# Tuning a minibinder against a bacterial cupin

The starting design is a 64-residue minibinder that lays its fourth strand alongside a strand of its target, a bacterial cupin.

Target sequence: MLHDDGQVPNNPTLPLVICRGVLDTGNSADPEAAFEELFHRNGWGHGWRNGIFDYHHFHSTAHEALGIARGHAEVQFGGPDGPVLSVGAGDVVAIPAGVGHCRVSGGTGLSVIGAYPRHQHWDLWQMGEGSLDLARENIASVPLPETDPVSGASGPVTELWSKATGKR

Starting binder: MKKEEVLKETKEIIKEGDLEVLSFDEKTLKLKAVPKSDKNIKFEIPPDFEKGYLIIIIHFLPKN

Computed backbone of the complex, before any changes:
Amino acid sequence: MLHDDGQVPNNPTLPLVICRGVLDTGNSADPEAAFEELFHRNGWGHGWRNGIFDYHHFHSTAHEALGIARGHAEVQFGGPDGPVLSVGAGDVVAIPAGVGHCRVSGGTGLSVIGAYPRHQHWDLWQMGEGSLDLARENIASVPLPETDPVSGASGPVTELWSKATGKR
Amino acid sequence: MKKEEVLKETKEIIKEGDLEVLSFDEKTLKLKAVPKSDKNIKFEIPPDFEKGYLIIIIHFLPKN
């Protein structure tokens, strides 16, 4: 093959998990703080407040949880041939290391809280930069999170990811 | 979540992702589907009635 333009590595083992409506942000005076509190009490730390970048990108060294505090956007997951889905206020998106994501439309007033499992430090790769083989080696080395970003001790993300790897 | 809400959101997800339905279990309301654009991407949509939110699971299976 094959030229490599337009490709992201994704994750051949762990699925992307979108949980719609995790928090009821319509009844929250400060939905950003609510997601920050959710992630921090569940052991997912050091986040940021931002939007979602409008270019295809991924993280090769960390898994990521996004909490959509305000607004909505159409996001393409898994690279330029991947599905486009809406995400909106109240949603959590658990993005395994390697899975591409790109905001393709929307985003007016979009406010997103990002967080990461303990001891995982994210990098940033844009599609078309660097070596996919190196990215895949990094991705294979990222451990499963010890806690679930939605419910802590166990929950939808950790259960699905443990099942996918055959652990626990 | 109520059955009507699950069915409505599931139909919207099928439309958004331009999905081809592979199976739908009418008792559990579990959907399995693939995007028409890439059949190596697998969608599973299990409702979680106890937790009150819908879970969308997307596998990016390797090609070949």

All structures and binding outcomes here are computational estimates, and none has been measured.

Binder residues L54, I56 and I58 form backbone hydrogen bonds with the target's R20, I18 and L16. An aromatic residue sits at each end of this pairing: binder Y53 rests against target C19, V22, V150 and P156, while binder F60 nestles among target N10, L16, F77, G78 and V99. Nearby, the binder's third strand covers target P83 and L85, and E16 in its first helix forms a salt bridge with target R20.

Each round mutates the template, meaning the best design so far. Mutations carry forward only when predicted binding improves.

## Round 1: E9Q and H59R

Predicted binding is improved. Position 9, in the binder's helix, only grazes target R20 as either glutamate or glutamine, and position 59, on the fourth strand, leans on target P15 as either histidine or arginine. The pair makes the binder more positive, but the contacts do not explain the gain, and neither mutation can be credited alone. Both enter the template.

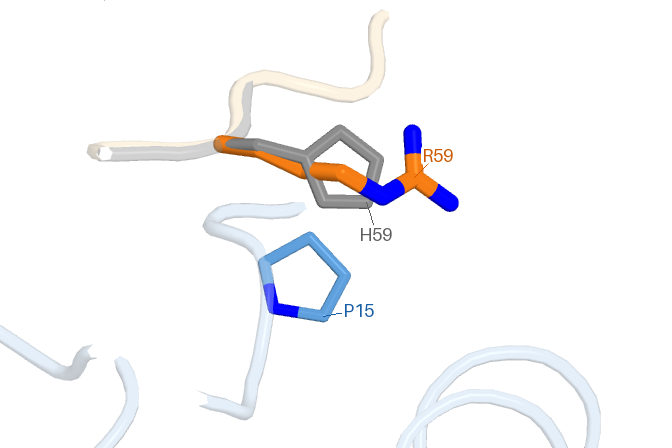
H59R beside target P15, with the old side chain in gray, the new one in orange and the target in blue. Throughout, dashed lines are the polar contacts of just the one model drawn; the discussion ignores those that don't recur across predictions.

## Round 2: E16S and I41M

This pair is predicted to weaken binding greatly. Short, neutral serine gives up glutamate's salt bridge to target R20 and its hydrogen bond to the backbone of target S86. On the third strand, methionine keeps the contact with target P83 and adds G82. The lost polar bonds are a tempting explanation, but replacing a branched, strand-friendly isoleucine could matter as much or more.

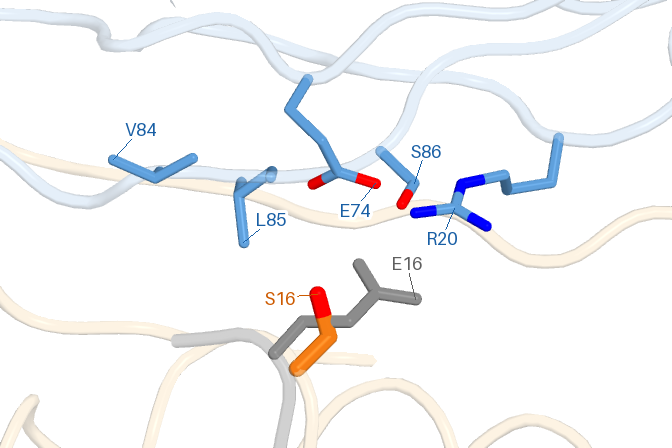
E16S with target R20, E74, V84, L85 and S86.

## Round 3: D18G

Predicted binding is essentially unchanged. This binder loop position makes no lasting contact with the target as aspartate or glycine, which probably explains why its side chain is dispensable. The template keeps D18.

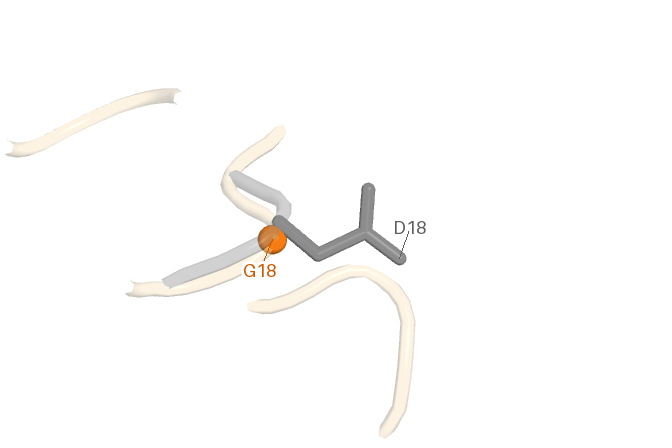
D18G, with no target residue near enough to draw.

## Round 4: F43W and L54Q

Together these are predicted to be highly damaging. Tryptophan covers target P83 and L85 as phenylalanine did, and glutamine preserves the backbone bond to target R20. Their neighbors shift, however: binder I56 loses its side-chain contact with target I18, while binder I58 and F60 pick up target L85 and P83, respectively. The larger ring or the newly polar strand residue may be disturbing the fit.

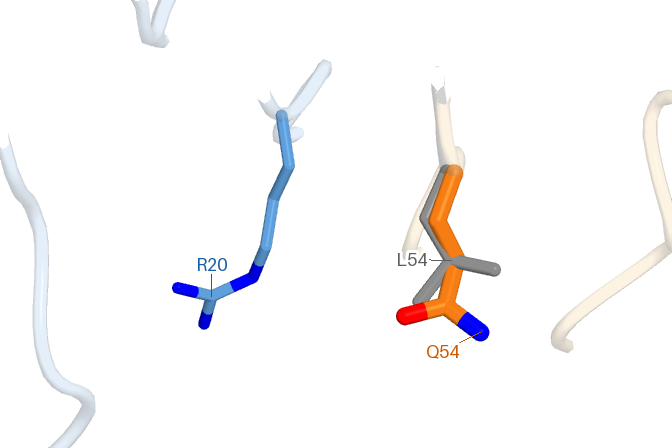
L54Q next to target R20.

## Round 5: E16K and I57T

Predicted binding is sharply reduced. Lysine reverses the charge that paired with target R20, and threonine puts a smaller, partly polar side chain where isoleucine met target P15 and L160. The variant cannot be placed reliably on the target, so its contacts are unknown, and this round cannot separate the two effects.

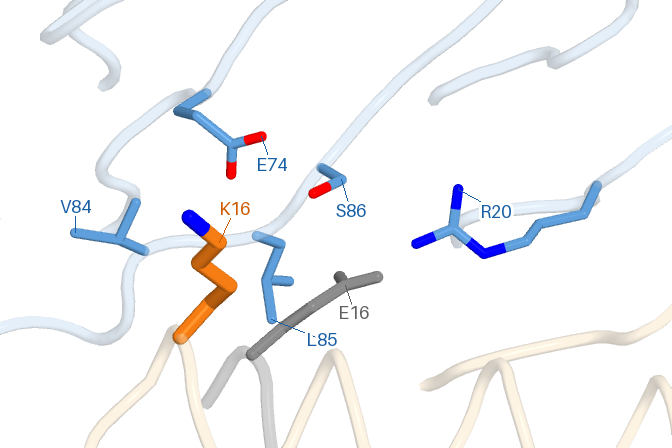
E16K with target R20, E74, V84, L85 and S86.

## Round 6: I55V

The mutation is predicted to be tolerated, with no real gain. On the binder's fourth strand, isoleucine rests against target P156. Valine, a carbon smaller, only skims that residue and target V17, I18, C19 and L160. Staying branched and nonpolar appears to be enough, and the template retains I55.

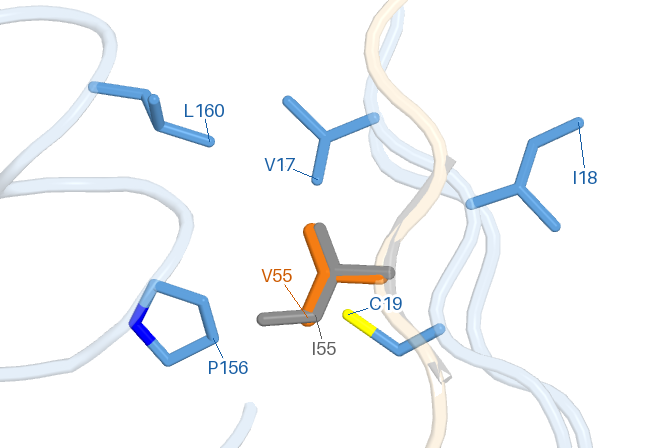
I55V among target V17, I18, C19, P156 and L160.

## Round 7: I55E

Glutamate here is predicted to diminish binding severely, and no trustworthy bound arrangement emerges. The isoleucine it replaces faces a largely nonpolar patch around target P156. Burying a charge there would mean stripping away its water with little in return, a likely reason for the loss.

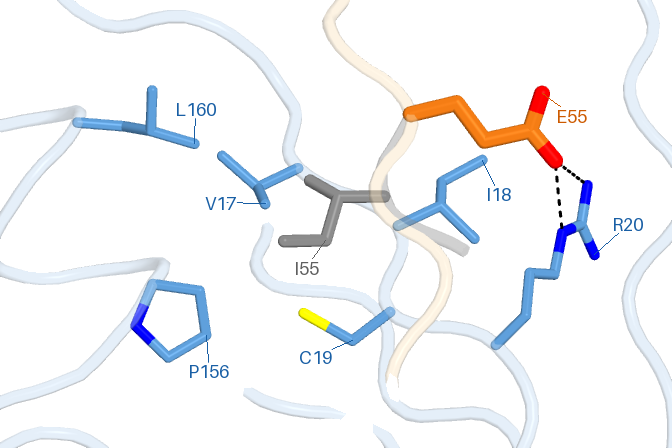
I55E with target V17, I18, C19, R20, P156 and L160.

## Round 8: I56W

This mutation is predicted to weaken binding drastically. Isoleucine, in the middle of the paired strand, bonds to the backbone of target I18 and lies against I18 and R20. With tryptophan the binder docks differently: the residue bonds to the backbones of target L16 and I18 and contacts P15, V17 and L160. The bulky ring probably does not fit the original arrangement.

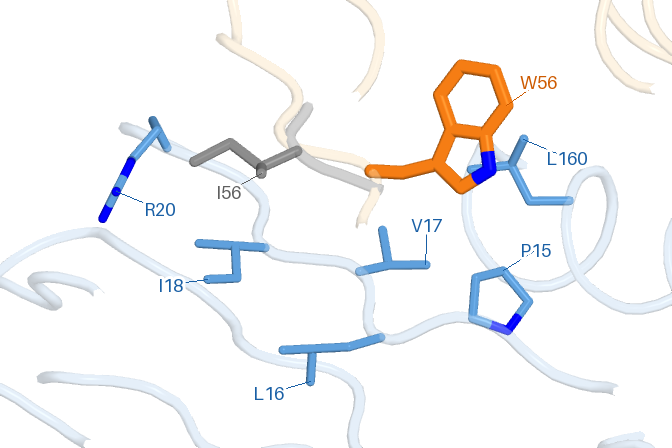
I56W with target P15, L16, V17, I18, R20 and L160.

## Round 9: G17A

Alanine is predicted to strengthen binding. Glycine at this spot in the binder's helix hardly reaches target V84 and L85, whereas the added methyl group settles against L85. Binder Y53 also regains the contact with target P156 seen in the starting design. Alanine may help both by filling a small hydrophobic gap and by steadying the helix. G17A joins the template.

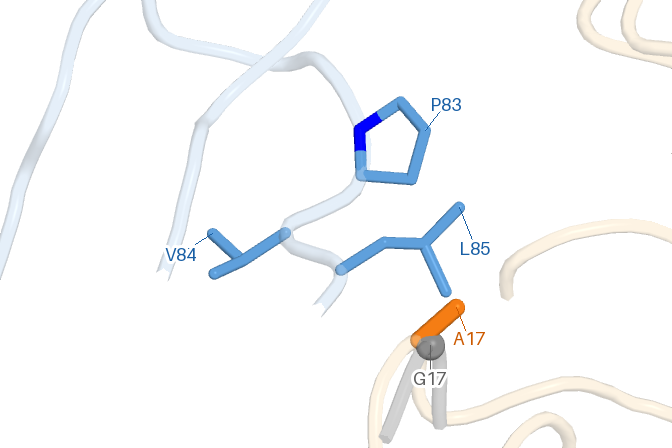
G17A beside target P83, V84 and L85.

## Round 10: Y53F

Predicted binding is greatly reduced. The binder's loop tyrosine lies against target C19, G21, V22, V150 and P156, and the phenylalanine variant has no dependable docked position. Only a hydroxyl group is removed, so that group seems important, although the contacts show no hydrogen bond to explain why.

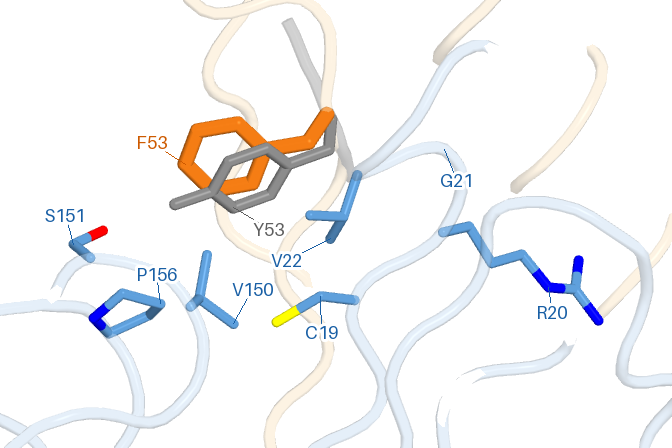
Y53F, laid onto the earlier design's pose, with target C19, R20, G21, V22, V150, S151 and P156.

## Round 11: I55Y

Tyrosine is predicted to weaken binding. It keeps isoleucine's contact with target P156 and adds C19, while binder E16 and K51 gain hydrogen bonds to target S86 and S151, respectively. But binder Y53 loses its hold on target C19 and P156. The new ring appears to compete with Y53 for the same surface, at a cost the added bonds do not repay.

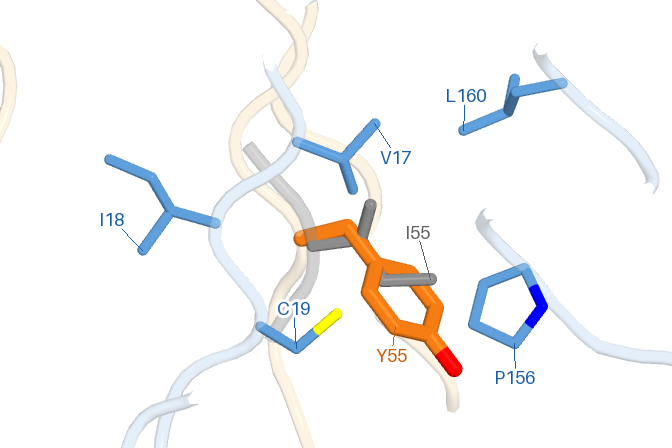
I55Y among target V17, I18, C19, P156 and L160.

## Round 12: L54H and I58F

The combination is predicted to be very damaging. Both positions belong to the strand pairing, with binder L54 bonded to target R20 and binder I58 both bonded to and resting on target L16. The variant yields no reliable complex. Rings may crowd the paired strands, though either mutation could be responsible.

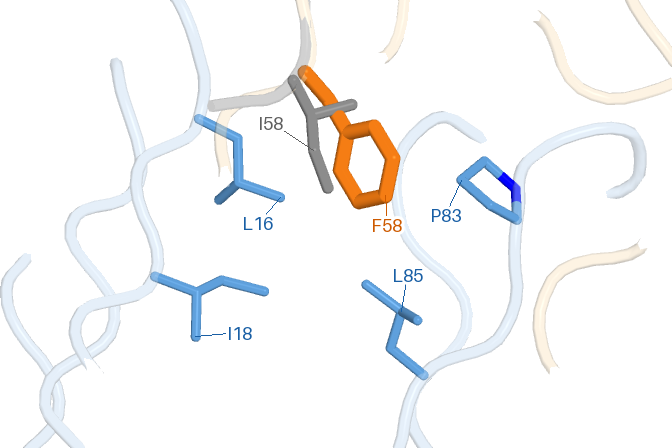
I58F with target L16, I18, P83 and L85.

## Round 13: P35T

This change is predicted to boost binding. Proline on the binder's second strand only brushes target P83, while threonine sits firmly against it. Binder E16 also gains a further hydrogen bond to target S86. Threonine suits strands and frees the backbone from proline's ring, which may let this region settle closer. P35T is carried forward.

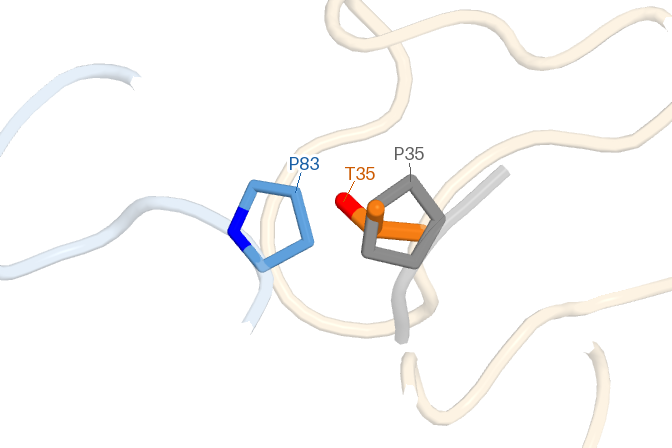
P35T next to target P83.

## Round 14: E16D

Predicted binding is about the same. The shorter aspartate loses the salt bridge to target R20 and the hydrogen bonds to target S86, and it sits near the like charge of target E74. That all this costs so little suggests that glutamate's bonds contribute less than their tidy appearance implies. The template keeps E16.

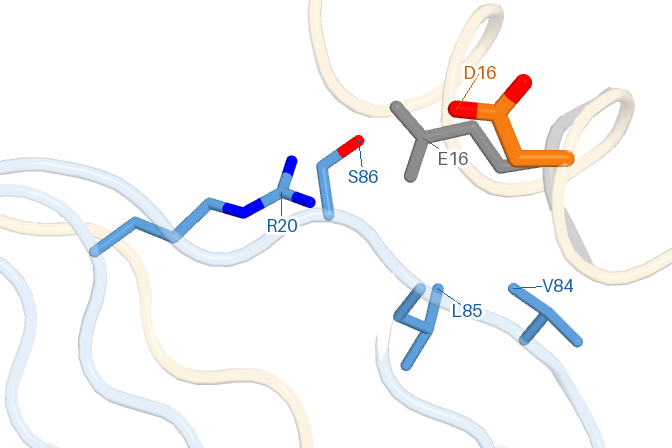
E16D with target R20, V84, L85 and S86.

## Round 15: Q9Y

Tyrosine leaves predicted binding effectively unchanged. Like glutamine, it makes only glancing contact with target R20. This helix position seems too peripheral for a large ring to help or hinder, and Q9 stays in the template.

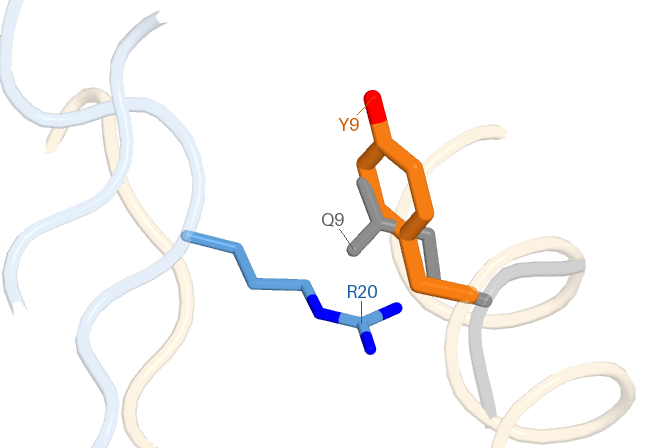
Q9Y near target R20.

## Round 16: I58V

Valine is predicted to be tolerated, without improving on the template. It preserves both the backbone bond and the side-chain contact with target L16, and binder S37 gains a hydrogen bond to the backbone of target D81. A slightly smaller branched residue apparently does the same job. The template retains I58.

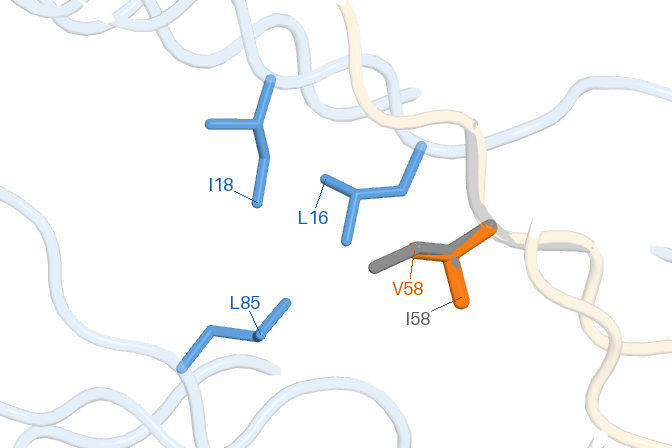
I58V with target L16, I18 and L85.

## Round 17: E16K

On its own, this charge reversal leaves predicted binding roughly unchanged. Lysine gives up glutamate's bonds to target R20 and S86, forms a salt bridge with target E74 and lies along V84 and L85. Meanwhile, binder E12 takes over the bonding to target R20 and S86, and binder I13 meets target L85. With both charges available on the target, the helix seems able to trade partners. The mutation is not kept.

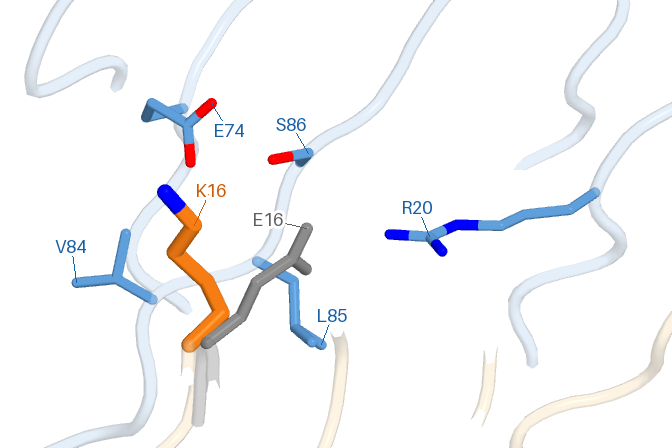
E16K with target R20, E74, V84, L85 and S86.

## Round 18: A17F and L54I

These mutations are predicted to diminish binding substantially. In the current template, binder A17 sits lightly against target P83, V84 and L85. Phenylalanine presses onto V84 and L85, but binder I13 and E16 lose target R20, and E16 also loses its bond to the backbone of target S86. Isoleucine at 54 maintains the backbone bond to target R20. The ring plausibly wedges the helix away, though a cost from L54I cannot be excluded.

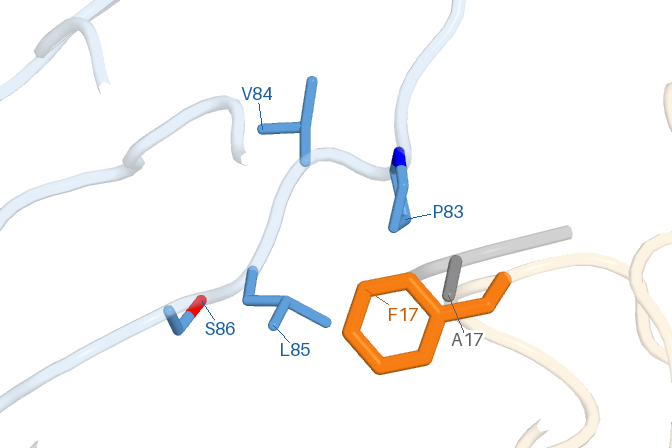
A17F beside target P83, V84, L85 and S86.

## Round 19: E16K and I57T

On the current template, this pair is predicted to weaken binding. As in round 17, binder K16 pairs with target E74 while binder E12 takes over target R20. Threonine at 57 still touches target L160 but loses P15, and binder F60 loses target L16. Because E16K alone is tolerated on this template, I57T is the likelier cause, perhaps through thinner hydrophobic contact along the strand.

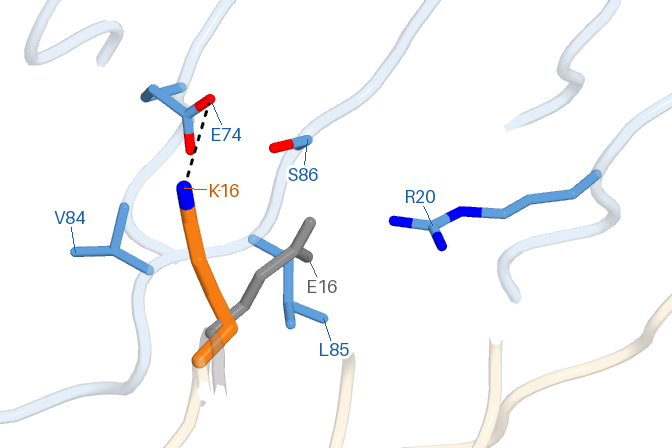
E16K with target R20, E74, V84, L85 and S86.

## The final design: E9Q, G17A, P35T and H59R

The best design is the template established in round 13. Its predicted binding is greatly improved over the start, and its interface is modelled with confidence.

Final binder: MKKEEVLKQTKEIIKEADLEVLSFDEKTLKLKAVTKSDKNIKFEIPPDFEKGYLIIIIRFLPKN

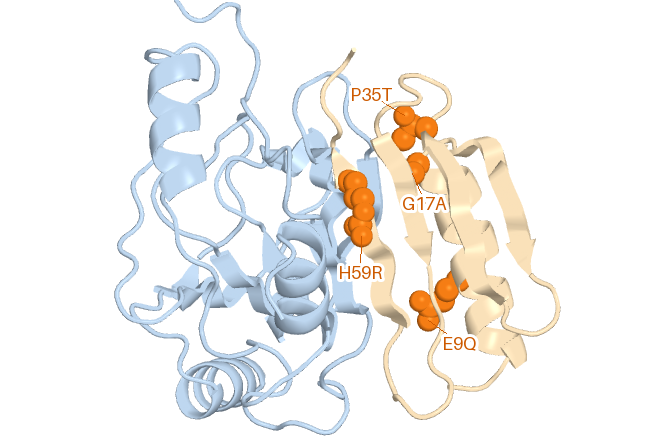
The final complex, with the target in pale blue, the binder in pale orange and side chains that differ from the start as orange spheres.

## What this target wants from a binder

The predictions favor a binder strand that pairs with target L16, I18 and R20 through positions 58, 56 and 54, with branched, nonpolar side chains from 55 to 58. Valine is tolerated at 55 or 58. Glutamate or tyrosine at 55, tryptophan at 56 and probably threonine at 57 are best avoided. Leucine is the safest choice at 54, although its replacements all come paired with other mutations.

At the ends of that strand, the predictions favor tyrosine over phenylalanine at binder position 53, while binder F60, never varied, fills a broad patch around target L16 and F77. Over target P83 and L85, they favor modest side chains, alanine at 17 and threonine at 35, beside the binder's hydrophobic I41 and F43. Larger rings at 17, 43 or 58 are suspect, though each appears only in a double mutant.

Charge on the binder's helix is more negotiable. Position 16 accepts glutamate, aspartate or lysine, and position 9 accepts glutamine or tyrosine, while the benefit of Q9 and R59 is seen only as a pair. Overall, the predictions favor preserving the hydrophobic strand and its aromatic ends, and refining the fit beside them with small side chains that leave existing contacts in place.